# Shaping a nanobody against a Halioglobus peptidase domain

How can one binding surface satisfy opposite charges, oily side chains and exposed backbone all at once? That is the problem posed by this site on a peptidase S24/S26A/S26B/S26C domain-containing protein from Halioglobus, where a helix lies beside a group of strands. The binder is a 117-residue nanobody. All structures and outcomes here are computed, and none is measured.

Target sequence: MTSRAHIAEVLREGEALKLTVNGECMMPTLGPGSCITAQKANKYLPGDVLVFTTSHDSMLVHRLLGTLPGERLLCKADREPRPDALLPITRVVGRVIEIEGQPLRTQATKRLTCCLAFAWHLTRLATAKLVPRKTV

Starting nanobody: QVQLQESGGGLVQPGGSLRLSCAASGSISSFSDLGWYRQAPGKQRELVAAIIFKNMLYYADSVKGRFTISRDNAKNTVYLQMNSLKPEDTAVYYCTAYRESTKQEYWGQGTQVTVSS

This is the structural model for those sequences.
């Protein structure tokens, strides 16, 4: 068994994965050394904290703002002002369901804030497309 | 071909500390996973600590709070700081690395850690 396959097996507890976060970009929800449990779901809602892989073979834990057509997700780290590049749903490992053994309860106000941020970023994209590159 | 060389093992009394080092012959920044395994006599090899997907951490329950994995990309070295050592930590410790882009796995030759009075 390769070390990567063995690591994946060790991390798995049934349908869930347990990971330790290393970074501050999701403070105060997640800090360095926080142990999280992630579970794959059929759908993800604005405000969910997602674990996903990048095209550079790293793993990130960021918050979902919203879903675009074609199952493309717009996520953002809580501490960063700009959202990530669009994420295909196939890169999602799961949503965080527990932090330090306690269920993660995303408040309705946080979910609303995510919806508003999503609408804001969509508005900026629509505005950019309405301004032609050529004007003559 | 990357070579991994462990150092820092030895004999230590219970409650003591050791720092293991794993020097790579090439850049470690490209590795997806970096880790430490150990194998005690008559036991199966077990994963002790890892940095996975370049930035996520894993620790076995038996070492959590006592051991710390880290890396220094400028020195191409992975470390395992082992504190509050117990006799049951006695084992050969192996450094491993995995690069997803090439699907290649690398292992060091191991370093002996003995915790005894």
């Amino acid at each position: 068994m390769t070390s990567r396959a063995h690591i994946a097996e060790v991390l798995r507890e049934g349908e869930a994965l347990k990971l330790t976060v290393n970074g501050e970009c999701m403070m105060p929800t997640l800090g360095p050394g926080s142990c999280i449990t992630a579970q794959k779901a059929n759908k993800y809602l604005p405000g969910d904290v997602l674990v996903f892989t990048t095209s550079h073979d790293s793993m990130l834990v960021h918050r979902l703002l919203g879903t675009l057509p074609g199952e493309r997700l717009l996520c953002k780290a809580d501490r960063e002002p700009r959202p990530d590049a669009l994420l295909p749903i196939t890169r999602v490992v799961g949503r965080v369901i527990e932090i330090e053994g306690q269920p993660l309860r995303t408040q309705a106000t946080k979910r609303l804030t995510c919806c508003l941020a999503f609408a804001w970023h969509l508005t900026r994209l629509a505005t950019a497309k309405l301004v032609p590159r050529k004007t003559v | 071909q990357v070579q991994l060389q462990e150092s820092g093992g030895g004999l230590v009394q219970p409650g003591g500390s050791l720092r293991l080092s794993c020097a790579a012959s090439g850049s470690i920044s490209s590795f997806s996973d970096l880790g430490w395994y150990r194998q005690a006599p008559g036991k199966q090899r077990e994963l002790v600590a890892a940095i996975i997907f370049k930035n996520m951490l894993y620790y076995a329950d038996s070492v959590k709070g006592r051991f710390t994995i880290s890396r220094d990309n400028a020195k191409n070295t992975v470390y395992l700081q082992m504190n509050s050592l117990k006799p049951e930590d006695t084992a050969v410790y192996y450094c491993t690395a995995y690069r997803e882009s090439t699907k290649q796995e690398y292992w060091g030759q191991g370093t002996q850690v003995t915790v005894s009075s």

Numbering is sequential along each chain, with no antibody scheme. In the starting model, the binder's CDR2 lies along the target's strands, while all three CDRs and two framework residues meet the helix. Each step alters the parent sequence, meaning the best design so far.

## Step 1: D33T

How does the D33T variant compare with the parent sequence?

Prediction: It probably underperforms the parent.

Asp33 in CDR1 forms a salt bridge with target Arg4 and rests against target Ile7. Threonine cannot supply the charge, which may explain why the variant has no reliable modelled pose. Asp33 stays.

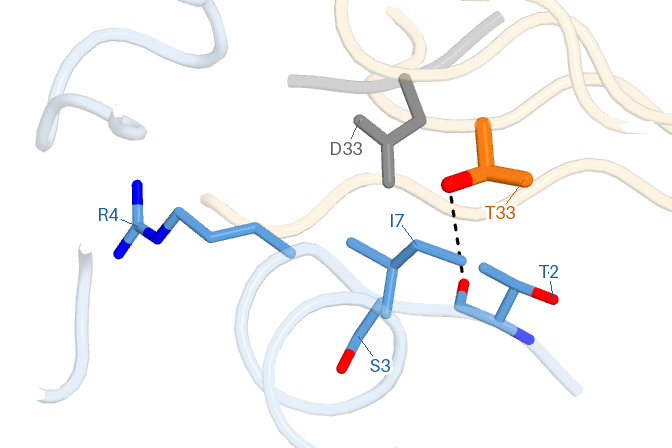
D33T, with the old side chain in gray, the new one in orange, and target Thr2, Ser3, Arg4 and Ile7 in blue. In every panel, a dashed line is a polar contact in that particular model; the discussion ignores those that don't recur across predictions.

## Step 2: D33N/L57I

What happens to binding when the nanobody carries D33N/L57I?

Prediction: Binding probably deteriorates.

Asparagine keeps the shape of Asp33 but removes the charge facing target Arg4. Leu57 in CDR2 pairs its backbone with target Thr20 and touches target Asn22. The variant's placement is uncertain. Charge loss would fit step 1, although isoleucine may contribute. Neither substitution is kept.

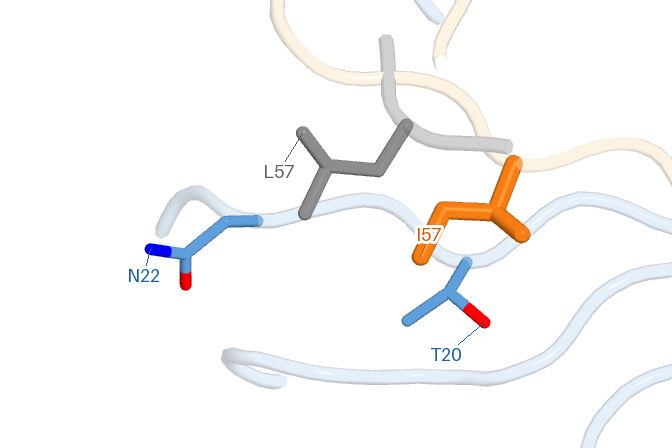
L57I beside target Thr20 and Asn22.

## Step 3: S32T/N55L

Should we expect S32T/N55L to boost binding?

Prediction: No, expect a decline.

Binder Ser32 hydrogen-bonds to target Asp57, and binder Asn55 to the backbone of target Met59. Threonine retains a hydroxyl, whereas leucine's side chain cannot hydrogen-bond. That is a plausible cost, but no dependable pose emerges and the effects cannot be separated. Both are dropped.

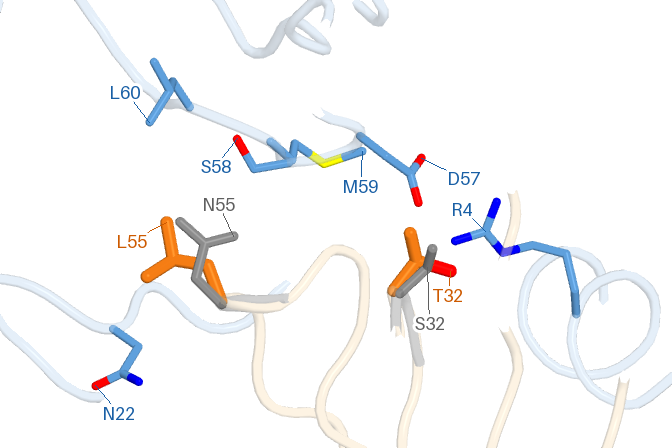
S32T/N55L laid onto the parent's pose, near target Asn22, Asp57 and Met59.

## Step 4: Y58D/T96I

How does Y58D/T96I affect recognition of the target?

Prediction: Recognition suffers.

Tyr58 in CDR2 covers Val10 and Leu11 of the target helix, while Thr96 in CDR3 only grazes target Ser3. Putting a small, charged aspartate against that oily patch is probably costly, though the variant cannot be placed reliably and Ile96 may matter too. The parent stands.

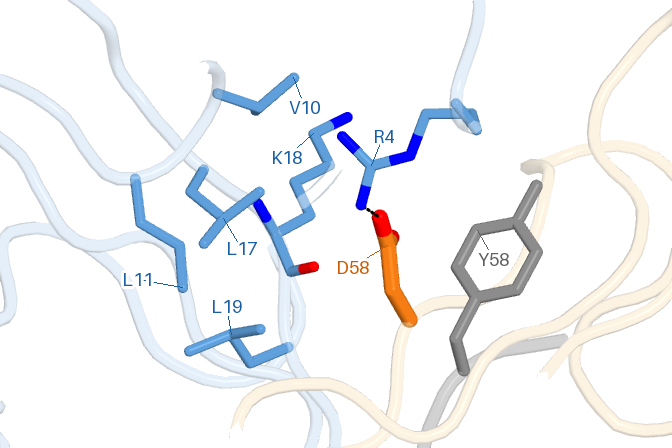
Y58D with target residues including Val10, Leu11 and Leu19.

## Step 5: E105D

Is complex formation favoured or disfavoured by E105D?

Prediction: Favoured.

Like the glutamate, Asp105 in CDR3 touches target Thr2 and hydrogen-bonds to the side chain and backbone of target Ser3. Elsewhere, binder Leu47 gains contact with target Val10, and binder Tyr98 with Thr2. The shorter acid may let the helix sit more snugly. E105D is carried forward.

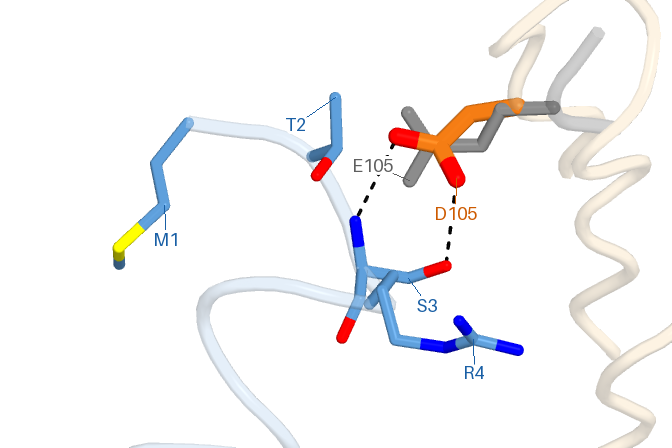
E105D beside target Met1, Thr2, Ser3 and Arg4.

## Step 6: F53Y/D105K

Does F53Y/D105K do anything to binding at all?

Prediction: Yes, it weakens it greatly.

Phe53 in CDR2 nestles among target Arg4, Thr53, Ser58 and Met59, where tyrosine must fit an extra hydroxyl. Lysine replaces the short acid that bonds to target Ser3 with a long, positive chain. Either could explain the lack of a convincing pose, and neither is kept.

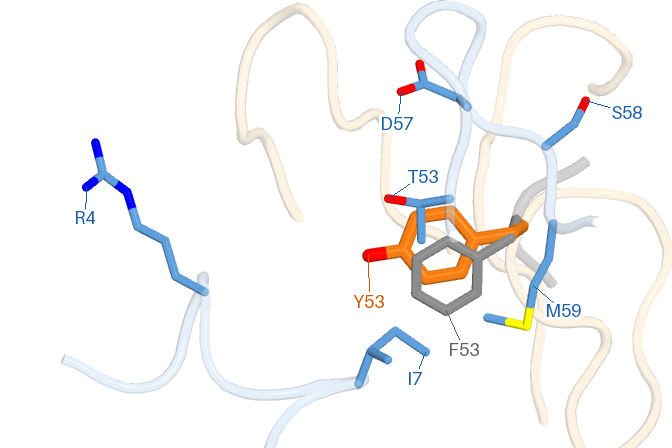
F53Y among target Arg4, Thr53, Ser58 and Met59.

## Step 7: Y98L/E100L

How does Y98L/E100L fare against the parent sequence?

Prediction: It probably falls far short.

In CDR3, Tyr98 lies against target Thr2 and Arg4, and Glu100 forms a salt bridge with that arginine. The leucines remove both an aromatic face and a negative charge, natural partners for arginine. No trustworthy pose results, and the parent stands.

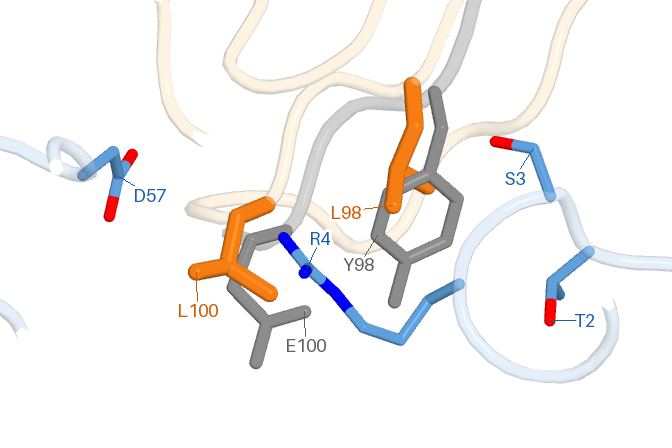
Y98L/E100L near target Thr2, Ser3, Arg4 and Asp57.

## Step 8: F53G/M56F

What happens to binding with F53G/M56F?

Prediction: Binding probably improves.

Binder Gly53 gives up side-chain packing but keeps the backbone hydrogen bond to target Met59. Binder Met56 touches target Leu19, Val21 and Met59, and phenylalanine additionally reaches Thr20, Leu60 and Val61. Fuller coverage of these largely hydrophobic strands may outweigh the lost ring, although this step isolates neither substitution. Both are carried forward.

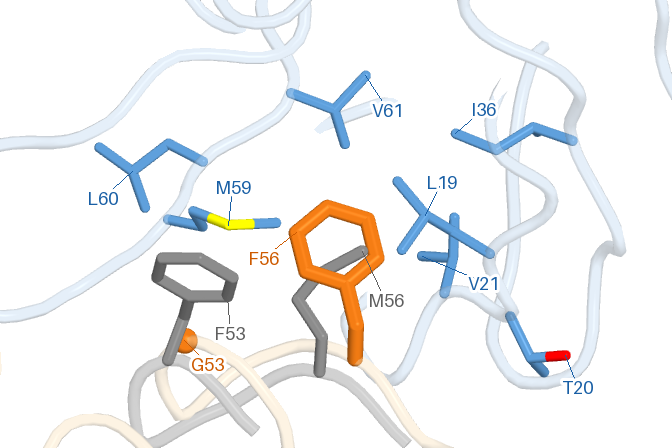
F53G/M56F with target Leu19, Val21, Met59, Leu60 and Val61.

## Step 9: F31L

Should we expect F31L to boost binding?

Prediction: Yes, a boost is likely.

Phe31 in CDR1 only brushes target Asp57, and leucine makes no lasting target contact. Binder Leu57 regains packing against target Thr20, and contacts around Asp57 reshuffle, but these shifts do not clearly explain the gain. F31L joins the parent sequence.

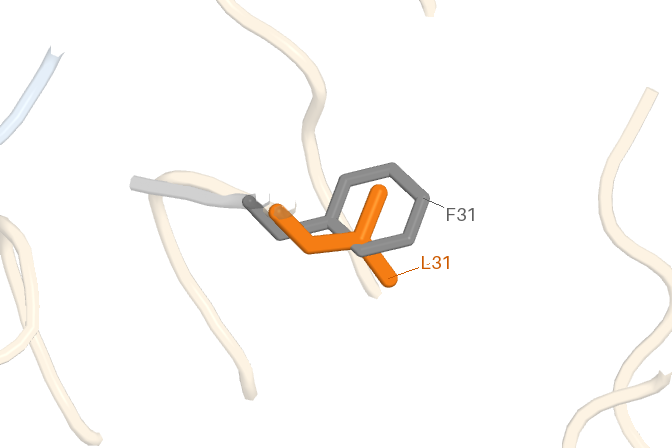
F31L, with no target residue close enough to be drawn.

## Step 10: S101K

What does S101K mean for recognition of the target?

Prediction: Recognition looks essentially the same.

Ser101 in CDR3 hardly reaches target Asp57, whereas lysine lies against it and forms a salt bridge. The cost of desolvating and ordering a flexible, charged chain may cancel the attraction. Ser101 stays.

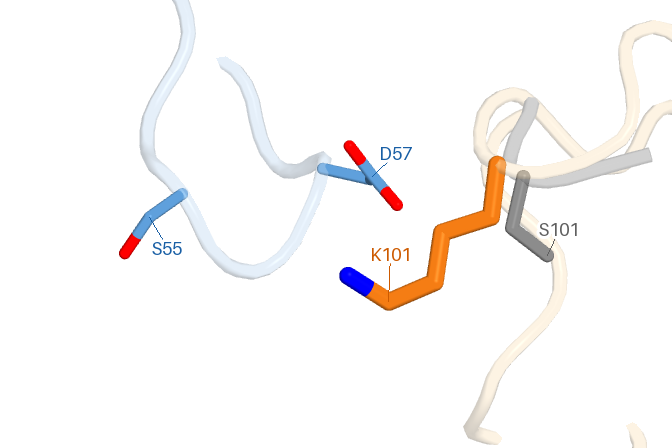
S101K near target Ser55 and Asp57.

## Step 11: F56L

Does F56L favour or disfavour complex formation?

Prediction: It is strongly disfavoured.

Leucine still meets target Leu19, Met59, Leu60 and Val61 but loses Val21. Binder Gly53 and Lys54 also lose hydrogen bonds to the target backbone, although Asn55 gains one. The broad ring seems to help seat the whole of CDR2, and Phe56 is retained.

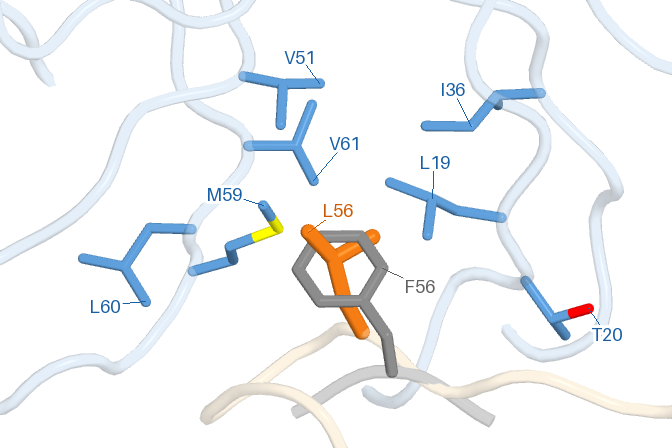
F56L against target Leu19, Met59, Leu60 and Val61.

## Step 12: Y98K

Does Y98K change binding at all?

Prediction: Yes, it weakens it sharply.

Lysine removes the ring lying against target Thr2 and Arg4 and may repel the arginine. The complex cannot be modelled with confidence. Unlike step 7, this result points to binder position 98 alone. Tyr98 stays.

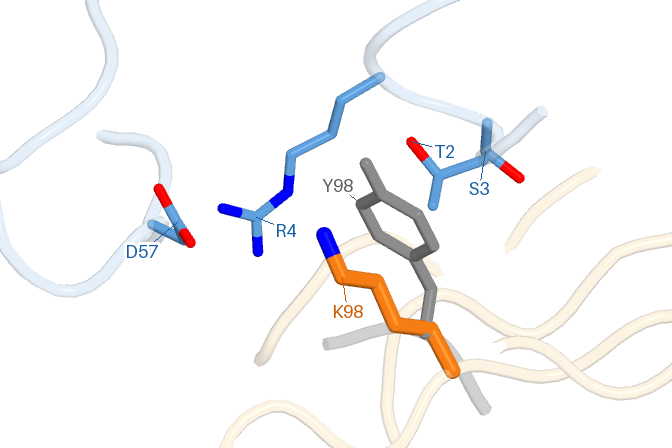
Y98K near target Thr2, Ser3, Arg4 and Asp57.

## Step 13: F56M

How does F56M compare with the parent sequence?

Prediction: It probably underperforms by a wide margin.

Restoring the original methionine, now with glycine at binder position 53, leaves no well-defined pose. As with leucine, a nonaromatic chain appears unable to replace the ring's packing across the target strands. Phe56 remains.

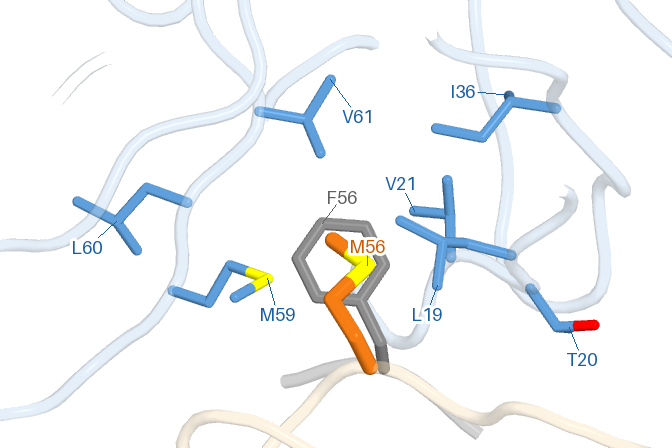
F56M with target Leu19, Val21, Met59 and Val61.

## Step 14: N55Q/S101N

What happens to binding when the nanobody carries N55Q/S101N?

Prediction: Binding probably deteriorates.

Binder Asn55 hydrogen-bonds to the backbones of target Asn22 and Met59. The longer glutamine loses both bonds and simply leans on Met59. Binder position 101 remains on the fringe of target Asp57, so the lost bonds are the likelier cause. Neither substitution is kept.

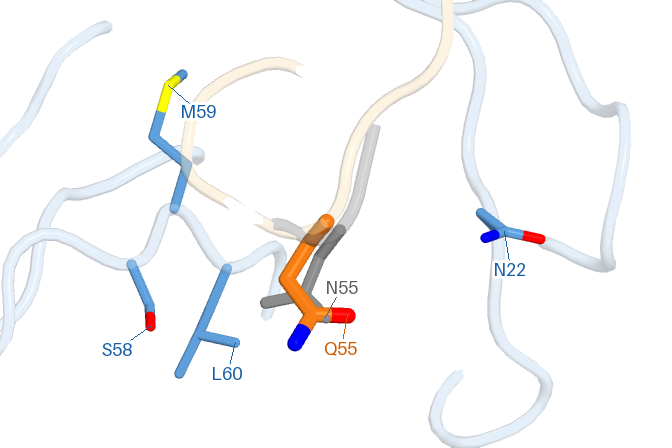
N55Q beside target Asn22, Ser58, Met59 and Leu60.

## Step 15: G53R/K54F

Should we expect G53R/K54F to boost binding?

Prediction: Yes, a boost is likely.

Binder Arg53 keeps the backbone bond to target Met59, adds packing against target Arg4, Thr53, Ser58 and Met59, and forms a salt bridge with Asp57. These gains may offset the nearby positive charge of Arg4.

Binder Phe54 loses lysine's hydrogen bond to the backbone of target His56 but touches Asp57 as well as Ser58. Binder Ser32 gains hydrogen bonds to target Arg4 and Asp57. Both substitutions are carried forward.

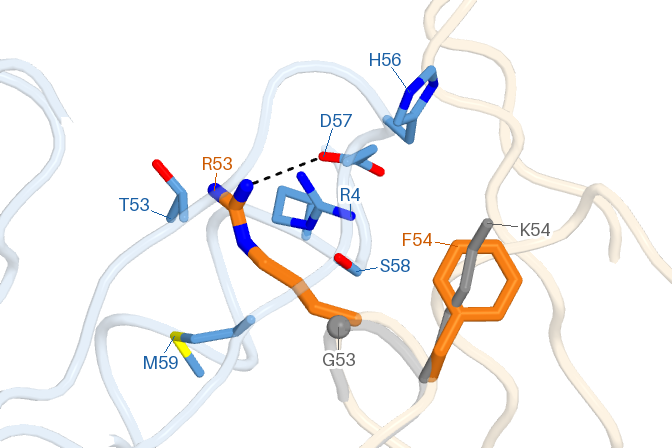
G53R/K54F among target Arg4, Thr53, His56, Asp57, Ser58 and Met59.

## Step 16: R53G

How does R53G affect recognition of the target?

Prediction: Recognition suffers badly.

Glycine preserves the backbone bond to target Met59 but forfeits arginine's packing and its salt bridge with target Asp57. Because binder Phe54 is unchanged, this isolates the arginine side chain as important in this setting. Arg53 stays.

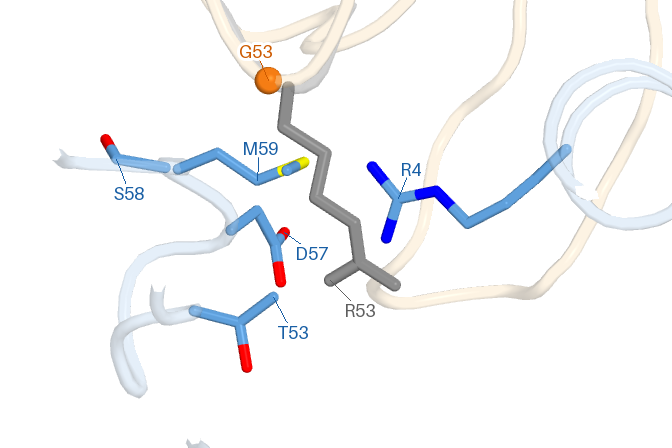
R53G near target Arg4, Thr53, Asp57, Ser58 and Met59.

## The resulting design

The best design carries F31L/F53R/K54F/M56F/E105D. It is predicted to bind far better than the starting nanobody, and its interface is modelled with confidence.

Final sequence: QVQLQESGGGLVQPGGSLRLSCAASGSISSLSDLGWYRQAPGKQRELVAAIIRFNFLYYADSVKGRFTISRDNAKNTVYLQMNSLKPEDTAVYYCTAYRESTKQDYWGQGTQVTVSS

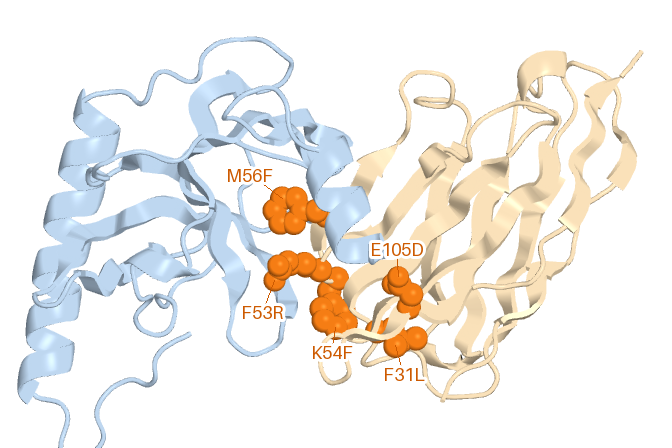
The whole final complex, with the target pale blue, the binder pale orange and side chains that differ from the start as orange spheres.

## What this target wants

Along the target strands, the predictions favour a CDR2 with phenylalanine at 56 covering the hydrophobic patch and arginine at 53 reaching target Asp57. Binder Asn55 supplies a short polar side chain, and positions 53, 55 and 57 pair with the target backbone.

At the helix, they favour surrounding target Arg4 with the binder's acidic Asp33 and Glu100 and aromatic Tyr98, with a short acid at 105 for target Ser3. Binder Tyr58 covers the helix's oily face, though neither it nor Glu100 is tested alone.

The predictions argue against leucine or methionine at binder position 56, neutralising 33, leucine or glutamine at 55, lysine at 98, and glycine at 53 beside Phe54. An extra salt bridge from position 101 brings no expected gain, which suggests that charge pairs help most here when close packing and backbone hydrogen bonds support them.